Nanobody design against a DUF465 domain-containing protein

The nanobody covers a helical surface of a DUF465 domain-containing protein from Betaproteobacteria, where exposed leucines and an isoleucine lie among polar, often acidic, side chains. All structures here are computed, and the effect of each change is read from a model's assessment of the interface, not measured.

Target sequence: MSNKSHLFPEYRELINELKASDSDFLEIFKQHDELDQQIRNMEHGTERGAHIEIENMKKEKLLLKDALYASLRKASAN

Starting nanobody: EVQLVESGGGLVQAGGSLRLSCAASGFTFKYSITTWYRQAPGKEREWVAAIIFGGVTEYADSVKGRFTISRDNSKNTVYLQMNSLKPEDTAVYYCNVRKILRGGGSENYWGQGTQVTVSS

Numbering runs sequentially along each chain, not by an antibody scheme. At the start, CDR1 and CDR2 span two stretches of the target, D24 to Q31 and E60 to A67. CDR3 reaches target residues including E34, L35, Q38 and E60, while framework residues Y37 and W47 meet target N56 and K59. Each mutant changes the nanobody and is compared with the parent sequence, the best design up to that point.

1. E58G removes a CDR2 glutamate that rests on target L63, close to target D66. The change is predicted to improve binding, and this mutant becomes the parent sequence. Glycine only grazes L63, so the gain probably comes from relieving repulsion between two carboxylates, perhaps helped by the smaller size.

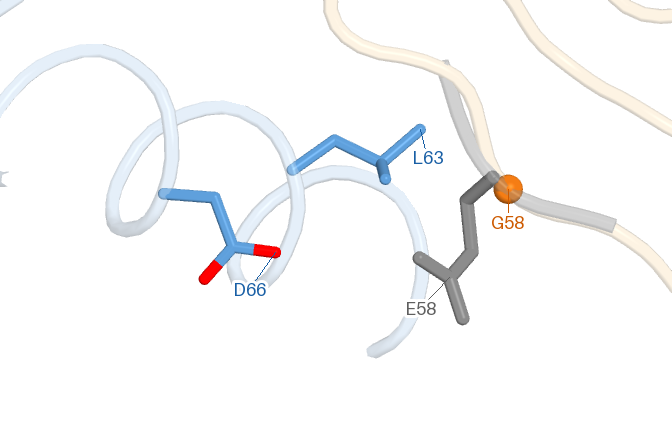
E58G near target L63 and D66, with the old side chain gray, the new one orange and target residues blue. Here and below, any dashes link polar atoms that lie close in one sampled model; the description keeps to bonds found in a majority of the models.

2. Y31R/I33L alters CDR1. Y31 lies against target D24 and E27, hydrogen bonding to D24 and, through a backbone bond, to Q31; I33 sits on target E60. Predicted binding is weaker. L33 keeps E60, but R31 hardly reaches the tyrosine's partners, and CDR3 loses its backbone bonds to target E34 and Q38. Positive charge may be a poor substitute for the ring, though the leucine could also contribute.

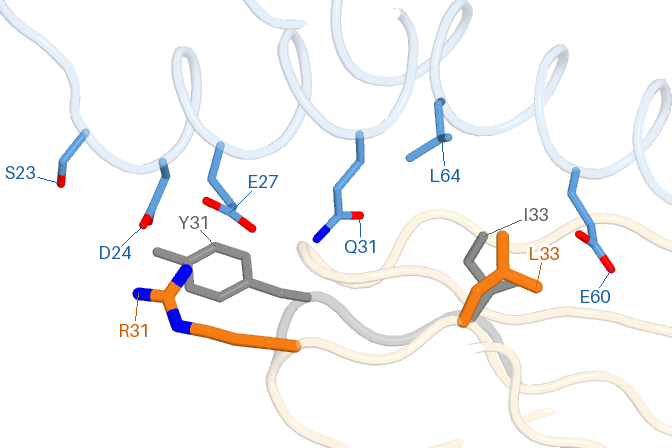
Y31R/I33L with target S23, D24, E27, Q31, E60 and L64.

3. I100L shifts the branch point of a CDR3 side chain that contacts target Q31, E34 and L35. Predicted binding is about the same, and the parent sequence stays. L100 holds only Q31, and the nanobody's Y31 loses its hydrogen bond to target D24, which suggests some slack in these contacts.

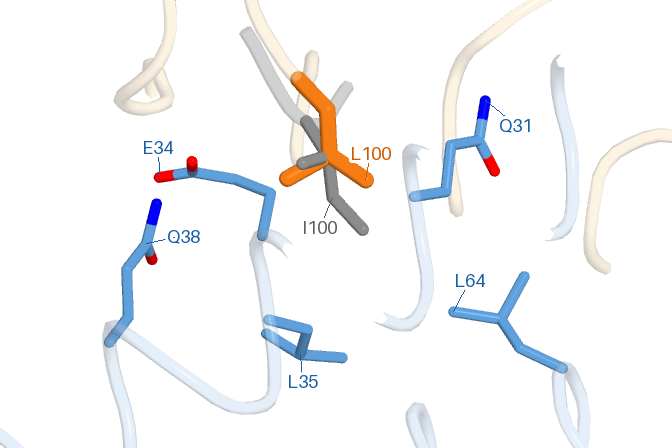
I100L with target Q31, E34, L35, Q38 and L64.

4. G58A/R98N changes the glycine beside target L63 and a CDR3 arginine that lies on target E60, forming salt bridges with it and E53. The mutant is predicted to bind far worse. It cannot be placed reliably on the target, so its contacts are unknown. Losing the salt bridges is the likelier cause, but the alanine is not tested separately.

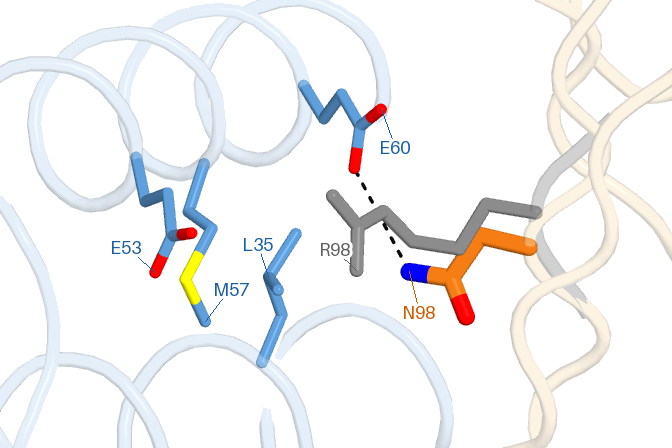
R98N with target L35, E53, M57 and E60.

5. I100V/G105S changes two CDR3 residues: I100, against target Q31, E34 and L35, and G105, which has a backbone hydrogen bond to target Q38. Binding is predicted to be essentially unchanged, and neither change is kept. Valine gives up L35 and serine only brushes Q38, so this loop seems to tolerate modest substitutions.

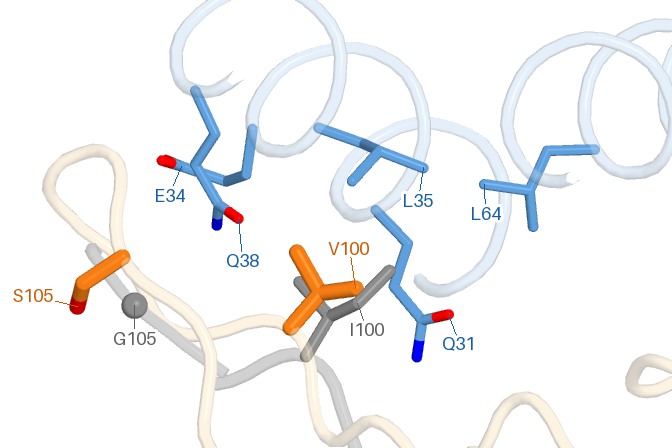
I100V/G105S with target Q31, E34, L35, Q38 and L64.

6. I52V/G58K alters CDR2, where I52 covers target L63 and L64 and G58 skims L63. The pair is predicted to weaken binding. V52 keeps only L63, while K58 lies along target L62 and L63 and forms a salt bridge with D66. The nanobody's I33 gains L64, but G104 loses its backbone bond to target E34. The new charge pair apparently does not repay the rearrangement.

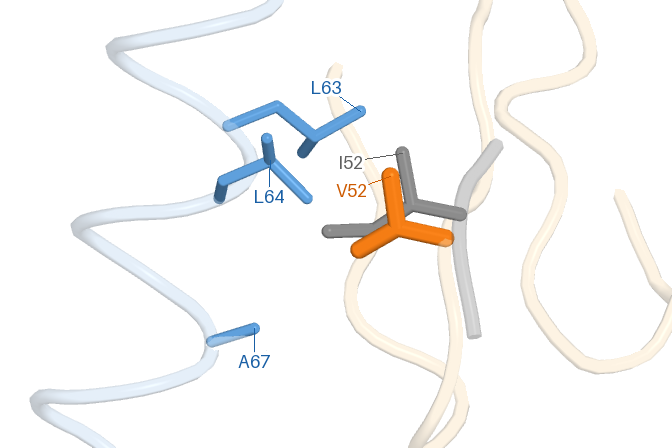
I52V with target L63, L64 and A67.

7. I52F/L101G puts a ring in place of the isoleucine on target L63 and L64, and removes a CDR3 side chain that just reaches target E34. This mutant is expected to be a much weaker binder. No dependable bound structure emerges. Phenylalanine may crowd the leucines, or glycine may loosen CDR3.

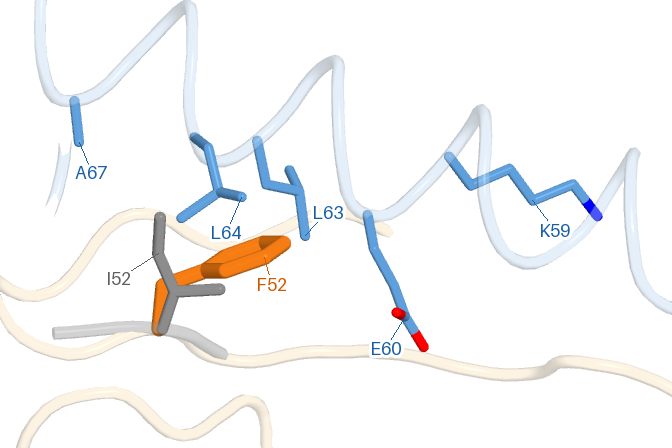
I52F laid onto the parent sequence's pose, with target K59, E60, L63, L64 and A67.

8. Y31R/S106D replaces the tyrosine that meets target D24, E27 and Q31, and a CDR3 serine hydrogen bonded to target Q38. Together they are predicted to impair binding. R31 forms a salt bridge with E27 and keeps the Q31 backbone bond, but D106 scarcely meets Q38. CDR3 loses its backbone bonds to target E34 and Q38, and V56 leaves target L63. Both Y31R mutants thus disturb CDR3, which may outweigh any favorable charge.

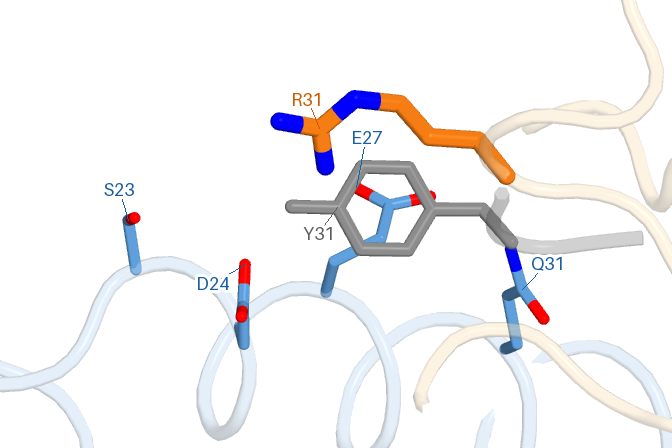
Y31R with target S23, D24, E27 and Q31.

9. I33L/G58F changes the isoleucine on target E60 and the glycine next to target L63. The mutant is predicted to bind worse. L33 stays on E60, and F58 covers L63 and target D66. Nanobody W47 also gains L63, while I52 and V56 lose it and Y31 loses its hydrogen bond to target D24. The ring may displace existing CDR2 packing more than it adds.

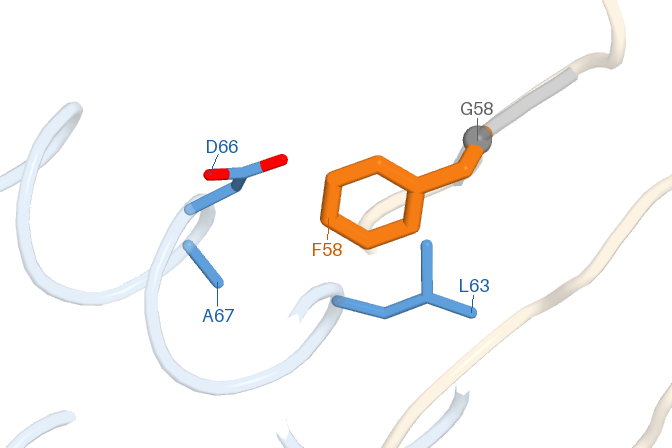
G58F with target L63, D66 and A67, the old binder laid onto the new pose.

10. I33P/F53A changes the CDR1 contact with target E60 and the CDR2 ring lying on target D24 and I28. Predicted binding is much weaker. P33 meets target Q31 instead, A53 retains only I28, and G104 loses its backbone bond to target E34. Proline may distort the loop while alanine buries less surface; the two effects cannot be separated.

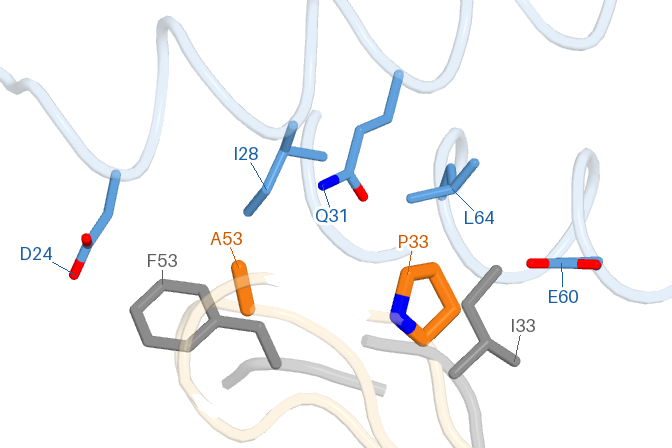
I33P/F53A with target D24, I28, Q31, E60 and L64.

11. I52V/R102S trims the isoleucine on target L63 and L64 and replaces a CDR3 arginine. R102 began paired with target E27 and near target K30, but has no stable contact in the parent sequence. The pair is predicted to strengthen binding greatly, and both changes are carried forward. V52 holds both leucines, and S102 makes no lasting contact. I33 gains target L64, V56 loses L63, and the backbone bond to target E34 passes from G104 to G105. The loops may settle better, but these small shifts do not explain so large a gain or show which change earns it.

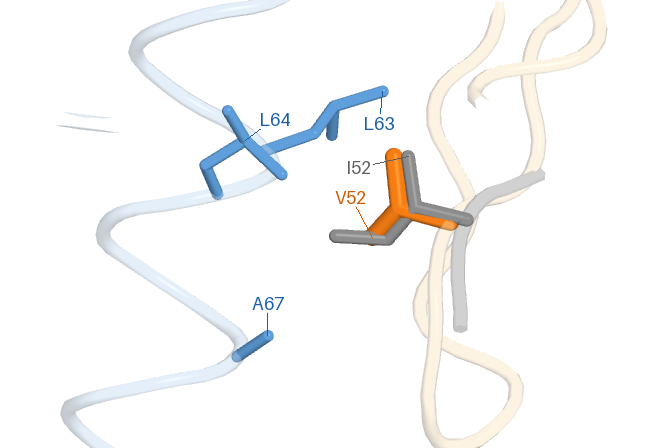
I52V beside target L63, L64 and A67.

12. K30R changes the nanobody's own K30, a CDR1 lysine that forms a salt bridge with target D24. It is predicted to weaken binding. Arginine keeps the bridge, but Y31 comes off D24 and I33 off target L64, while F53 gains target E27. The broader guanidinium group may unsettle its neighbors despite carrying the same charge.

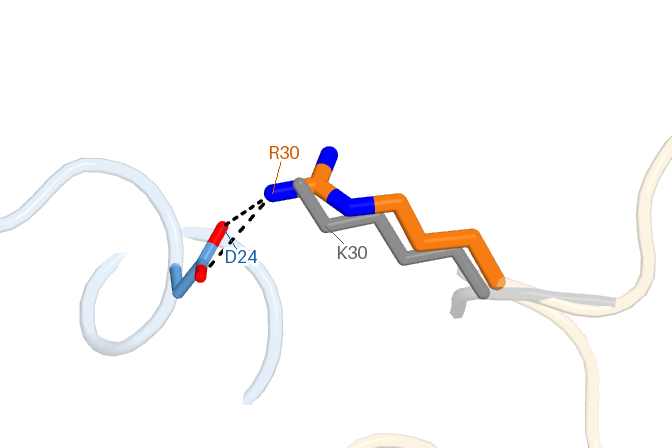
K30R with target D24.

13. Y31N/L101T replaces the tyrosine, now touching target D24, E27, I28 and Q31, and the leucine at the edge of target E34. The result is expected to be a weaker binder. N31 retains only the Q31 backbone bond, T101 stays marginal, and nanobody K30 loses its bridge to D24. F53 and V56 gain target E27 and L63, respectively. Lost aromatic packing is a plausible cause, consistent with the Y31R mutants.

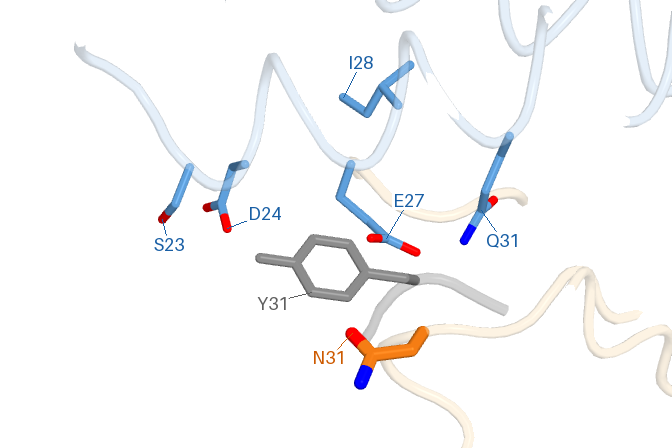
Y31N with target S23, D24, E27, I28 and Q31.

14. F29I/S32D changes two CDR1 residues that make no consistent contact with the target. Predicted binding is stronger, and both enter the parent sequence. Neither new residue engages the target. F53 gains target E27 and V56 regains target L63, while K30 and Y31 let go of target D24. An indirect effect on loop shape is possible, though the contacts give no clear explanation.

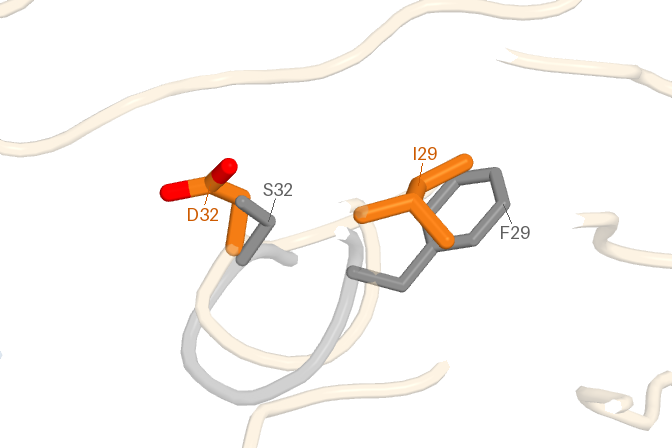
F29I/S32D, with no target residue close enough to be drawn.

15. I33F/G104D changes the isoleucine on target E60 and a CDR3 glycine that lightly touches target E34. The pair is predicted to impair binding severely. F33 spreads over target E60, L63 and L64, and D104 finds no steady partner. R98 no longer lies against E60, and G105 loses its bond to E34. The ring may crowd R98, and the aspartate may be repelled by E34.

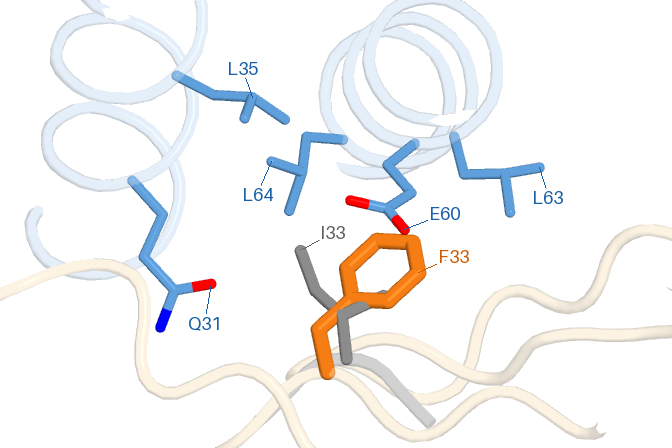
I33F with target Q31, L35, E60, L63 and L64.

16. G54H/G58N adds side chains to two CDR2 glycines that graze target I28 and L63, respectively. This mutant is predicted to bind much worse. H54 hydrogen bonds to target S71, N58 rests on L63, and Y31 and I33 gain target E27 and L64. Added contacts do not explain the loss; the loop may need glycine's backbone freedom at one or both positions.

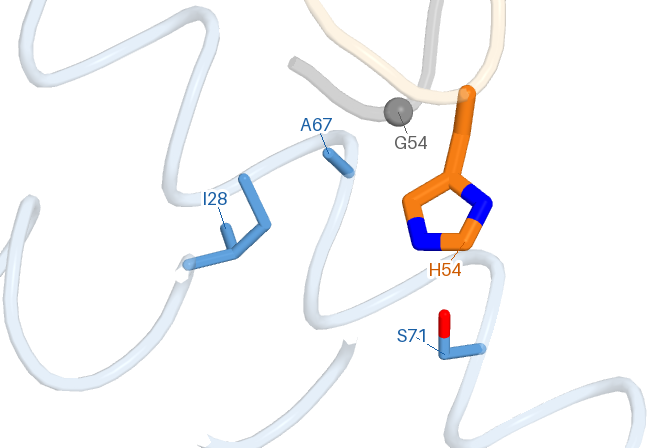
G54H with target I28, A67 and S71.

The best design is F29I/S32D/I52V/E58G/R102S. It is predicted to bind far better than the starting nanobody, and its interface is modeled with confidence.

Final nanobody: EVQLVESGGGLVQAGGSLRLSCAASGFTIKYDITTWYRQAPGKEREWVAAIVFGGVTGYADSVKGRFTISRDNSKNTVYLQMNSLKPEDTAVYYCNVRKILSGGGSENYWGQGTQVTVSS

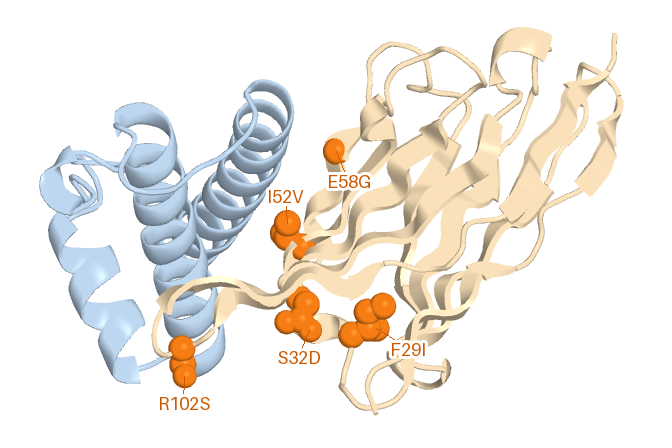
The final complex, with the target pale blue, the nanobody pale orange and side chains that differ from the start as orange spheres.

Against this target, the predictions favor compact hydrophobic side chains on the leucine patch: nanobody V52 on target L63 and L64, and V56 on L63, D66 and A67. They favor I33 and a positively charged R98 against target E60, and an aromatic F53 across target D24, E27 and I28. Framework Y37 and W47 cover target N56 and K59. Tyrosine remains the safest choice at nanobody position 31, although only its backbone bond to target Q31 persists and it is never changed alone. In CDR3, position 100 accepts isoleucine, leucine or valine near target Q31, while G105 hydrogen bonds to target E34 and Q38, and S106 to Q38.

At nanobody position 58, the predictions favor glycine over an acid facing target D66, the only gain traced to a single change. S102 is favored together with V52, and I29 together with D32. The predictions disfavor K30R and, on the evidence of paired changes only, rings at 33 or 52, proline at 33, loss of R98 or F53, side chains at 54 or 58, and acids at 104 or 106. An extra salt bridge or a larger contact is not enough reason to keep a change, since several mutants gain one and are still predicted to bind worse.